Substitutions in a minibinder against diadenosine tetraphosphate hydrolase

The target is diadenosine tetraphosphate hydrolase from Candidatus Uhrbacteria.

Target sequence: MYNHAPDDYVCPICLAIRGKETEQTMIKQDDIFYKDNFVVGFIGSKAVKGNEGHPLIVPFGHYENIYDLPEDVAARIIEVVIKTAKALKEVRKADGVNLIQNNEPTAGQHAFHFHLHVFPRFVGDDFEKELWRGKKINPEERVKFAKDLREWFTK

Starting binder sequence: GEYEDTLGGLALEEDLNGYEISFWKVSDTKKKPYEVIIINKENKNDVKQLFITKEEFEKAKKLYRKLQ

Here is the predicted structure of the unmutated complex.
């Protein structure tokens, strides 16, 4: 109904969280810090300067946006987001946390799979300026962020 | 091979003629609750993703059993 993905869209988030690595996948298995039947958490391949290594929380199933998301899946996503925010307070010593989820191209959605950003914030960061200037980072630069969160979720 | 048919899991995966074909149960509520991912093992740019009904999934399962 409010979906914008092309007719033959192949979702790179789906491929990544299914462990199907192709040329279309930028997220690697080592980026994943949490997975259950409903929800996957991984470190995003783009970094916001000053707030690097932020989590993304996504449904396991393919739901393009918030309008398509079943309430039971949404509830499971929020449960993981709560834990992720607490993890960022402990692991990253974040001074605050922003939750950002974009729906439709006009609102900045470029990957057509529901994904909720969980950004650690720090006193004196330049988040509003840097948010829209995020750059891809190499998998090796993401490994520590993912590892630290994975350890938090499994303790 | 065939796997447990539960939400959030791989339900069936087969190699056929150089293609990797996997079936995933990805919804309890949609009309097409099974995802099919088809990857050409010799050309990773050749990827298809589609969604099918439970009836179509059961038909695919029967077909793969006959090919065993």
């Amino acid at each position: 109904m409010y979906n914008h993905a092309p007719d033959d869209y192949v979702c790179p988030i789906c491929l990544a969280i299914r462990g199907k690595e192709t040329e279309q996948t930028m997220i690697k298995q080592d980026d994943i810090f949490y997975k259950d039947n409903f929800v996957v958490g991984f470190i995003g391949s783009k970094a916001v300067k000053g707030n690097e290594g932020h989590p993304l929380i996504v449904p396991f199933g393919h739901y393009e946006n918030i309008y398509d998301l079943p309430e039971d899946v949404a509830a499971r996503i929020i449960e993981v987001v709560i834990k992720t925010a607490k993890a960022l307070k402990e692991v990253r010593k974040a001074d605050g946390v922003n939750l950002i989820q974009n729906n439709e191209p006009t609102a900045g959605q470029h990957a057509f799979h529901f994904h909720l950003h969980v950004f650690p914030r720090f006193v004196g960061d330049d988040f509003e300026k840097e948010l829209w200037r995020g750059k891809k980072i190499n998998p090796e630069e993401r490994v520590k962020f993912a590892k630290d969160l994975r350890e938090w979720f499994t303790k | 091979g065939e796997y447990e048919d539960t939400l959030g899991g791989l339900a069936l995966e087969e190699d056929l003629n150089g293609y990797e074909i996997s079936f995933w149960k990805v919804s309890d509520t949609k009309k097409k609750p099974y995802e099919v991912i088809i990857i050409n093992k010799e050309n990773k740019n050749d990827v298809k993703q589609l969604f099918i009904t439970k009836e179509e999934f059961e038909k695919a399962k029967k077909l793969y059993r006959k090919l065993q």

All structures and binding changes here are computational predictions, not measurements.

1. The E35Q mutant is predicted to bind about as well as the template, meaning the best design so far, which for now is the starting binder. Glu35, on the binder's third strand, forms a salt bridge with Arg18 in a target helix. The neutral Gln hydrogen bonds to that arginine instead and rests against target Cys14. The exchange looks even, suggesting that a charge is optional here. The template keeps Glu35.

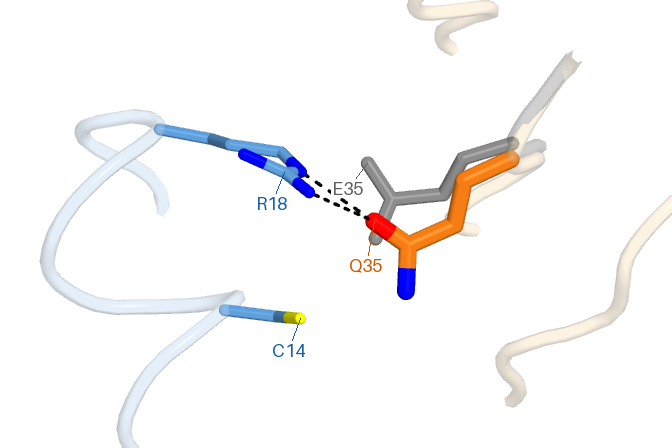
E35Q beside target Cys14 and Arg18, with the old side chain in gray, the new one in orange and the target's residues in blue. Throughout, dashed lines are the polar contacts of just the one model drawn; the text goes by what most predictions agree on, which may be fewer bonds.

2. Consider L7D, E20D, I37R and K48H together, which sharply worsen predicted binding and are discarded. No reliable complex emerges, so only the old contacts offer clues. Binder Leu7 lies against target Phe38, Glu20 pairs with target Lys20, and Lys48 only grazes target Val10. Binder Ile37 covers the target's Leu15, Arg18 and Lys20, where an arginine could plausibly be repelled, but no substitution can be blamed individually.

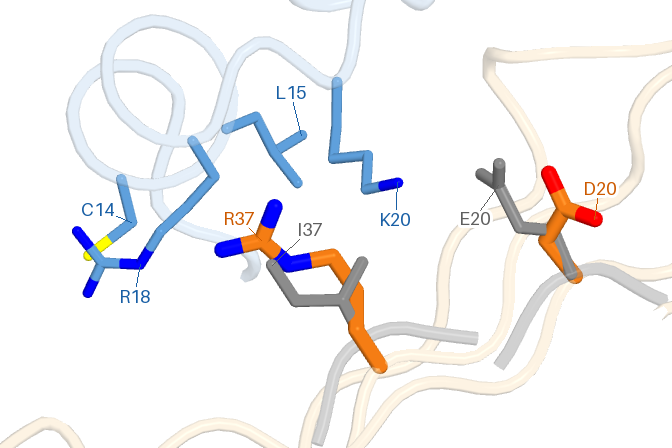
I37R and E20D, with the variant laid onto the earlier design's pose, near target Cys14, Leu15, Arg18 and Lys20.

3. Our model suggests that combining L7K, S22A, K25E and V26N severely hinders recognition of the target. Binder Ser22 and Lys25 make only glancing contacts, whereas the loop residues Leu7 and Val26 sit against target Phe38 and the target's Phe60 and Gly61, respectively. Making those hydrophobic side chains polar may be the cost, though the variant gives no dependable pose to check. The template stays.

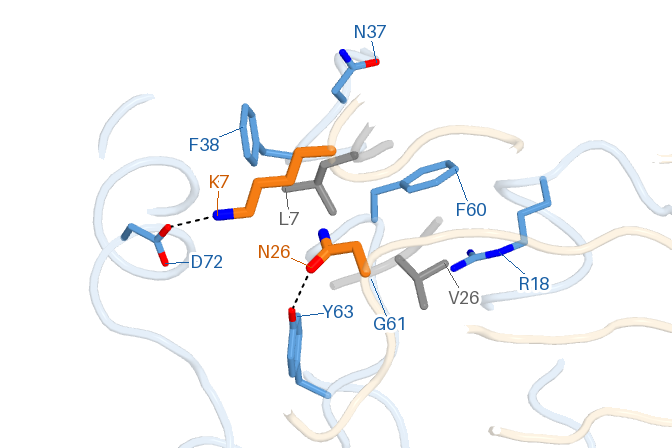
V26N and L7K with the surrounding target residues, including Phe38, Phe60 and Gly61.

4. The predicted binding call for W24Y is no real change. Trp24, on the binder's second strand, spans target Arg18 and Phe60, while the smaller Tyr ring keeps only Arg18. Elsewhere, binder Ser22 gains a hydrogen bond to target Lys20, and binder Lys30 loses its salt bridge to target Asp68. Either aromatic seems acceptable, and Trp24 remains.

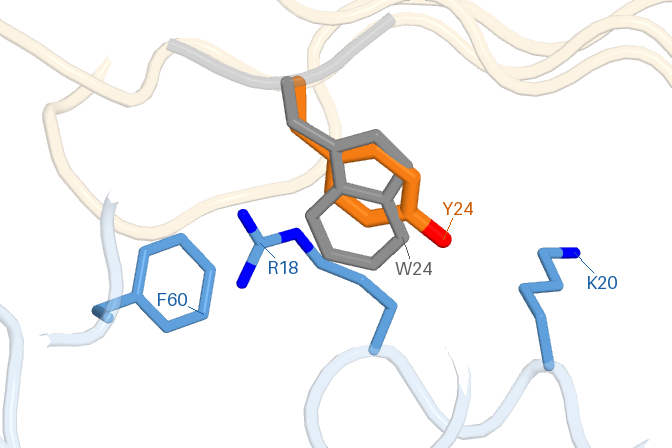
W24Y next to target Arg18, Lys20 and Phe60.

5. The binder receives L7K, G8F, E35Y and K44S, and the predicted outcome is a steep decline. The set replaces the leucine on target Phe38 and the glutamate paired with target Arg18, along with binder Gly8 and Lys44, which hardly reach the target. The model cannot place this variant with confidence. L7K is shared with trial 3, which makes it a suspect without isolating it. None of these is kept.

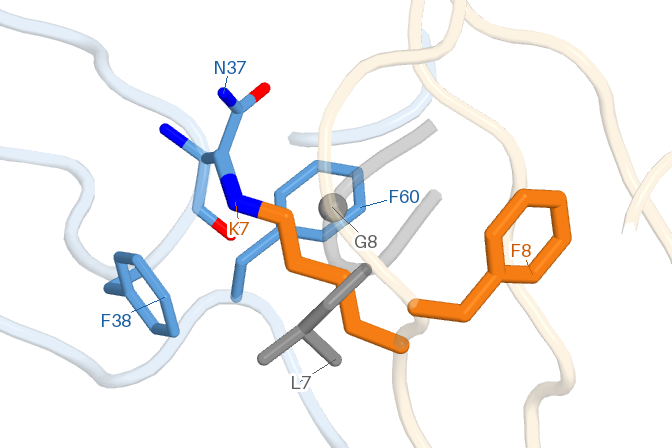
L7K and G8F near target Asn37, Phe38 and Phe60.

6. Here T29E keeps predicted binding steady. Thr29, in a binder loop, just brushes target Pro70. The longer Glu lies against that proline and hydrogen bonds to target Tyr63, but it also brings its negative charge close to target Asp72. Repulsion may cancel what the new contacts offer, and the template retains Thr29.

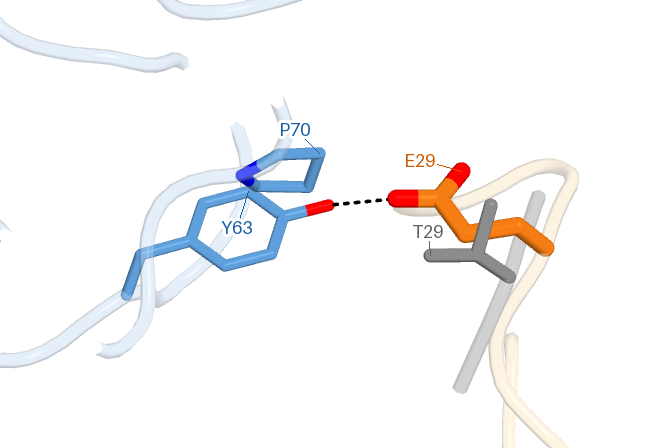
T29E alongside target Tyr63 and Pro70.

7. The mutant carrying V26I, E35Q, K44R and Q49M is expected to bind more avidly than the template. On the binder's fourth strand, Gln49 hydrogen bonds to the backbone of target Cys11; Met gives that up and spreads across the target's Val10, Cys11, Cys14 and Leu15. Binder Gln35 behaves as in trial 1, Ile26 keeps target Gly61 but leaves Phe60, and Arg44 stays peripheral. Binder Trp24 also gains contact with target Lys20, while Val47 loses target Leu15 and Lys30 loses its salt bridge. A flexible, nonpolar methionine on a hydrophobic patch is an attractive explanation, but it is not tested alone. The whole set enters the template.

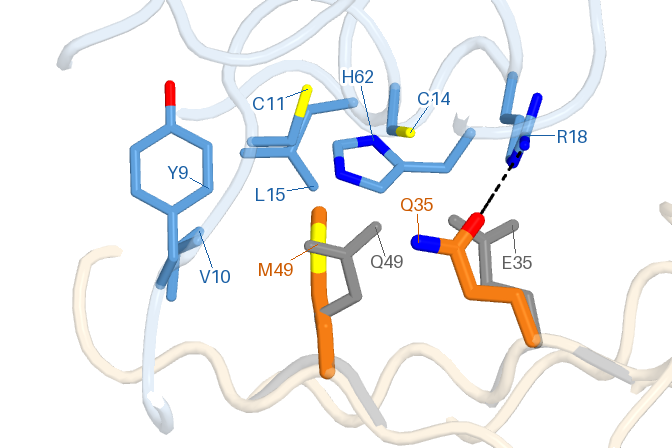
Q49M and E35Q against target residues including Val10, Cys11, Cys14, Leu15 and Arg18.

8. Consider E13M, which tends to worsen binding in the model. Glu13, on the binder's first strand, forms a salt bridge with target Lys20. Methionine has similar reach but no charge, and it scarcely meets the lysine. Losing the ion pair is the likely cost, so Glu13 stays.

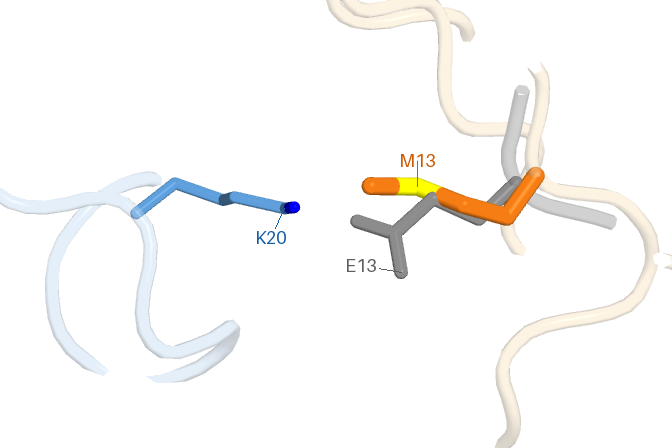
E13M near target Lys20.

9. Our model suggests that G8F has little effect on recognition. Gly8, also on the binder's first strand, makes almost no contact, whereas a Phe ring settles against the target's Asn37, Phe38 and Phe60. Binder Leu7, however, loses its hold on Phe38. The ring seems to trade one contact for others with no net benefit, and it is not adopted.

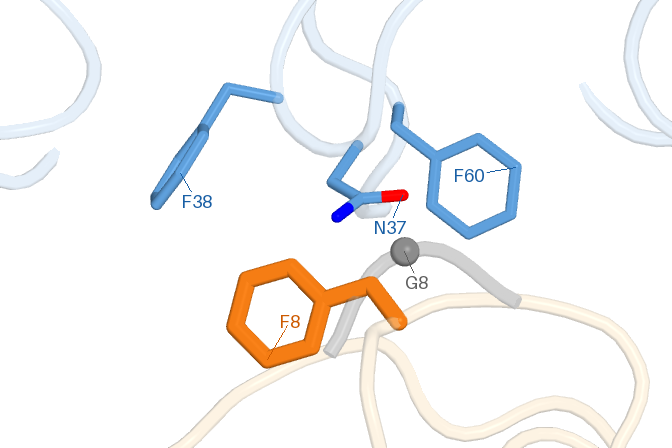
G8F with target Asn37, Phe38 and Phe60.

10. The computed binding call for F51R is a loss. Phe51, on the binder's fourth strand, rests against target His62, and Arg largely lets go of it. A new hydrogen bond from the backbone of binder Leu7 to target Asn37 apparently does not compensate. The histidine may be better served by a flat ring than by a flexible cation. The template keeps Phe51.

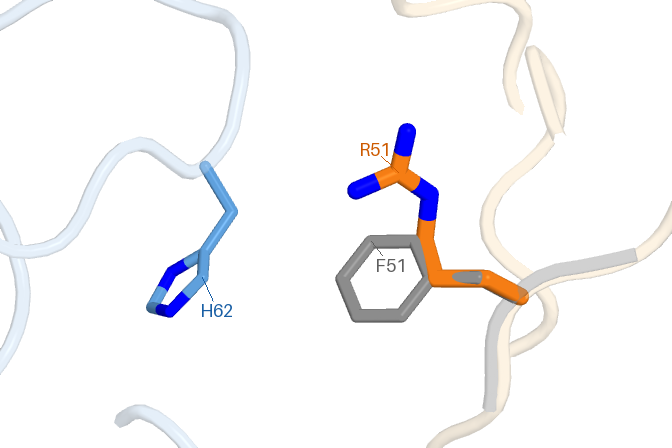
F51R beside target His62.

11. The substitutions L7V, E20M, K30E and F51M are made together, and the modelled outcome is a decline. Binder Val7 still touches target Phe38, and Glu30 keeps contact with target Tyr63 while adding a hydrogen bond to it. But binder Met20 forfeits the salt bridge to target Lys20, and Met51 makes no lasting contact where Phe met target His62. These losses echo trials 8 and 10, though their shares cannot be separated. The template is unchanged.

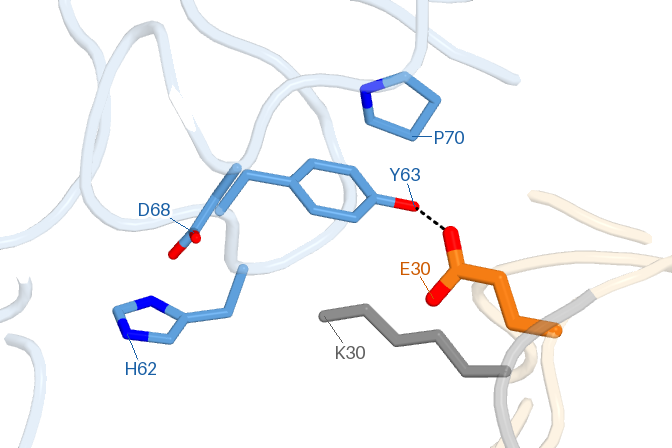
K30E among target His62, Tyr63, Asp68 and Pro70.

12. Here F51Y raises predicted binding. Tyrosine lies against target His62 just as phenylalanine does, consistent with a preference for a ring. Its hydroxyl finds no evident partner, and the only contact gained is the return of the salt bridge between binder Lys30 and target Asp68, so the contacts do not fully explain the improvement. Tyr51 joins the template.

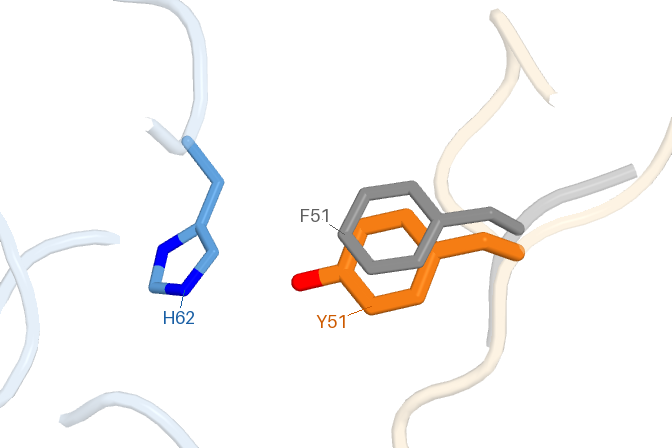
F51Y next to target His62.

13. The L7E mutant should, by the model's estimate, bind much as the template does. Glu takes over leucine's contact with target Phe38, presumably through the nonpolar stem of its side chain, and adds nothing new. This loop position evidently need not be strictly hydrophobic, which weakens the idea that polarity here explains trial 3. Leu7 is retained.

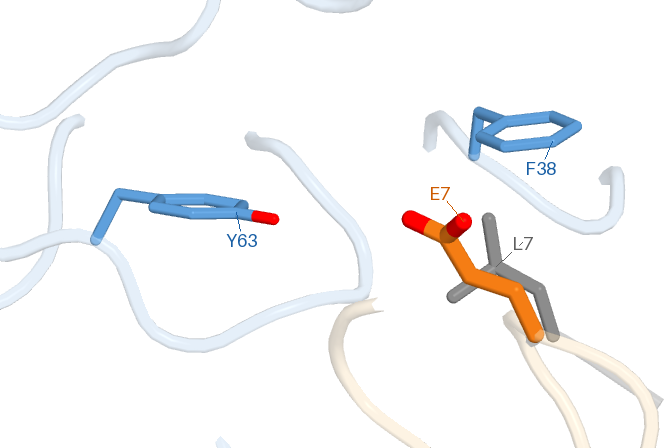
L7E near target Phe38 and Tyr63.

14. Consider L7Q, which improves binding in the prediction. Gln preserves the contact with target Phe38 and adds a hydrogen bond to the backbone of target Asn37. The comparison with Glu is useful: the shapes are nearly the same, but only the amide can donate a hydrogen bond, which probably accounts for the difference. The gain comes even though binder Lys30 again loses its salt bridge. Gln7 is carried forward.

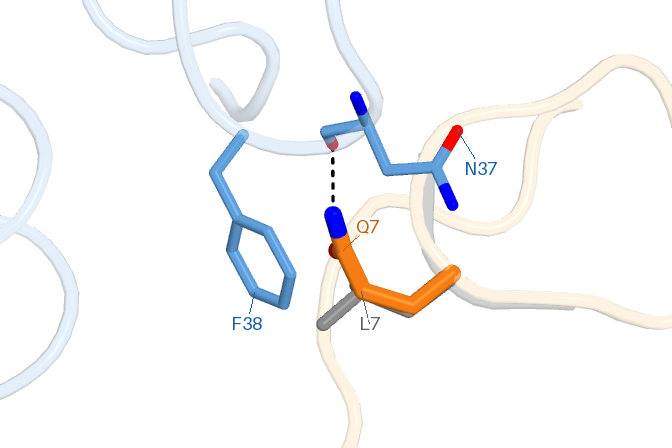
L7Q with target Asn37 and Phe38.

15. Our model suggests that Q7S, E14I, K30S and M49I together greatly hinder recognition, leaving no trustworthy pose. In the template, binder Glu14 has no consistent target contact, but Gln7 holds target Asn37 and Phe38, and Lys30 lies along target Tyr63 while hydrogen bonding to the backbone of target His62. Serine is probably too short for either job, and a branched Ile may fit the patch around target Cys14 less well than Met49. The cause is unresolved, and the set is dropped.

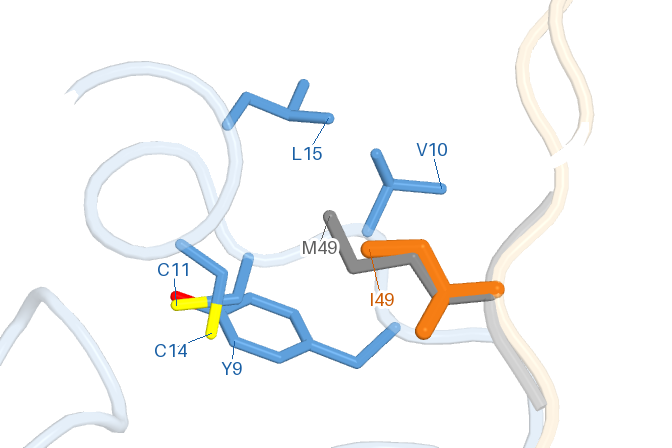
M49I against target Tyr9, Val10, Cys11, Cys14 and Leu15.

16. The predicted binding call for G8F, now on the template containing Gln7, is a loss. The ring contacts target Asn37, Phe38 and Phe60 as in trial 9, but binder Gln7 loses its hydrogen bond to the Asn37 backbone. A substitution that was neutral beside Leu7 is thus costly here, probably because it disturbs a more valuable neighbour. Gly8 stays.

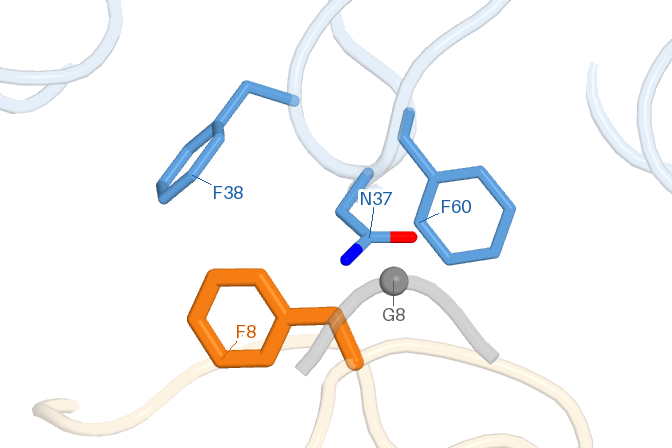
G8F on the Gln7 template, with target Asn37, Phe38 and Phe60.

17. The binder is given G9Y, and the predicted outcome is a decline. Gly9, on the first strand, only skims target Phe60, and the much larger Tyr makes no more than faint contact with target Asn37 and Phe60. The contacts do not explain the loss; perhaps the binder's backbone favors glycine here. The template keeps it.

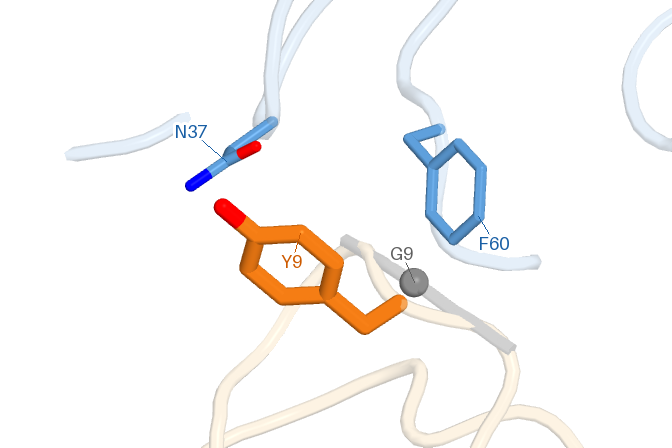
G9Y near target Asn37 and Phe60.

18. Here K30H lowers predicted binding sharply. Histidine still lies against target Tyr63 but fails to make lysine's hydrogen bond to the backbone of target His62. Binder Gln7 also loses its bond to target Asn37. The shorter, stiffer side chain may be unable to reach, letting the binder shift more widely. Lys30 is retained.

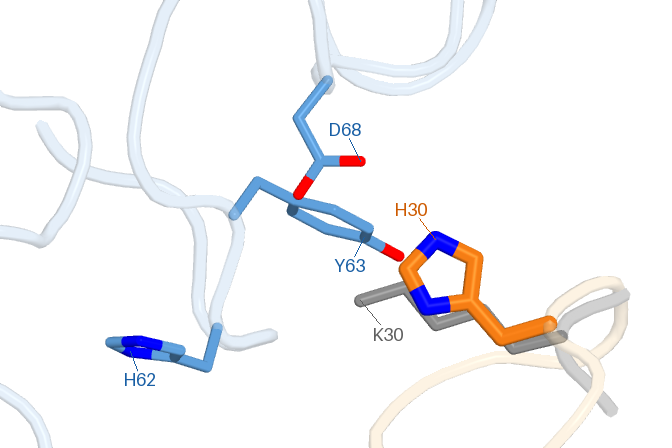
K30H beside target His62, Tyr63 and Asp68.

19. The Q35D mutant is predicted to bind far less avidly than the template. Asp touches target Arg18 and forms a salt bridge with it, but gives up target Cys14. The side chains of binder Gln7 and Lys30 lose their hydrogen bonds to the target's backbone, while the Gln7 backbone bonds to target Asn37 and binder Ile26 reaches target Phe60. Since Glu and Gln perform alike in trial 1, charge alone is an unlikely cause. More plausibly, the shorter Asp pulls the interface out of alignment to reach the arginine. Gln35 stays.

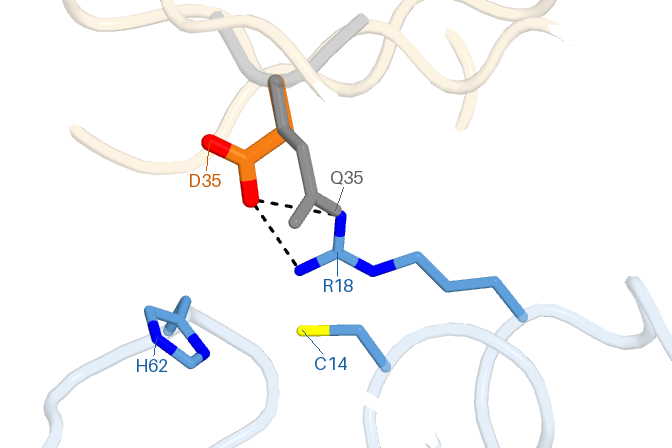
Q35D with target Cys14, Arg18 and His62.

The best design overall is the one from trial 14, carrying L7Q, V26I, E35Q, K44R, Q49M and F51Y. Its interface is modelled with confidence, and it is predicted to bind far better than the starting binder.

Final binder sequence: GEYEDTQGGLALEEDLNGYEISFWKISDTKKKPYQVIIINKENRNDVKMLYITKEEFEKAKKLYRKLQ

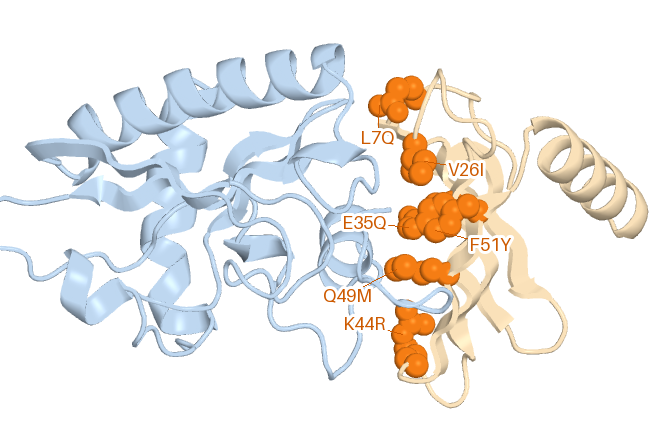
The whole final complex, with the target in pale blue, the binder in pale orange and the side chains that differ from the start as orange spheres.

For this target, the predictions favor nonpolar cover over its Val10, Cys11, Cys14 and Leu15, supplied by binder Met49, Val47 and Ile37, although none of these is tested alone. Target Lys20 is best met with acidic side chains, clearly so at binder position 13 and probably at 20, with binder Ile39 alongside. Target Arg18 is suited by an aromatic at binder position 24 and by Gln or Glu at 35.

On the target's loops, the predictions favor a ring at binder position 51 against His62, preferably Tyr, and side chains that can reach the target's backbone: Gln7 for Asn37 and Lys30 for His62. These also rest on target Phe38 and Tyr63, while binder Ile26 covers target Gly61. The Lys30 salt bridge to target Asp68 appears dispensable.

The predictions argue against Asp at binder position 35, His at 30, Arg at 51 and Met at 13, and against bulky rings in place of Gly8 and Gly9 once Gln7 is present. An added contact or salt bridge appears to be of little use when it disturbs the hydrogen bonds already in place.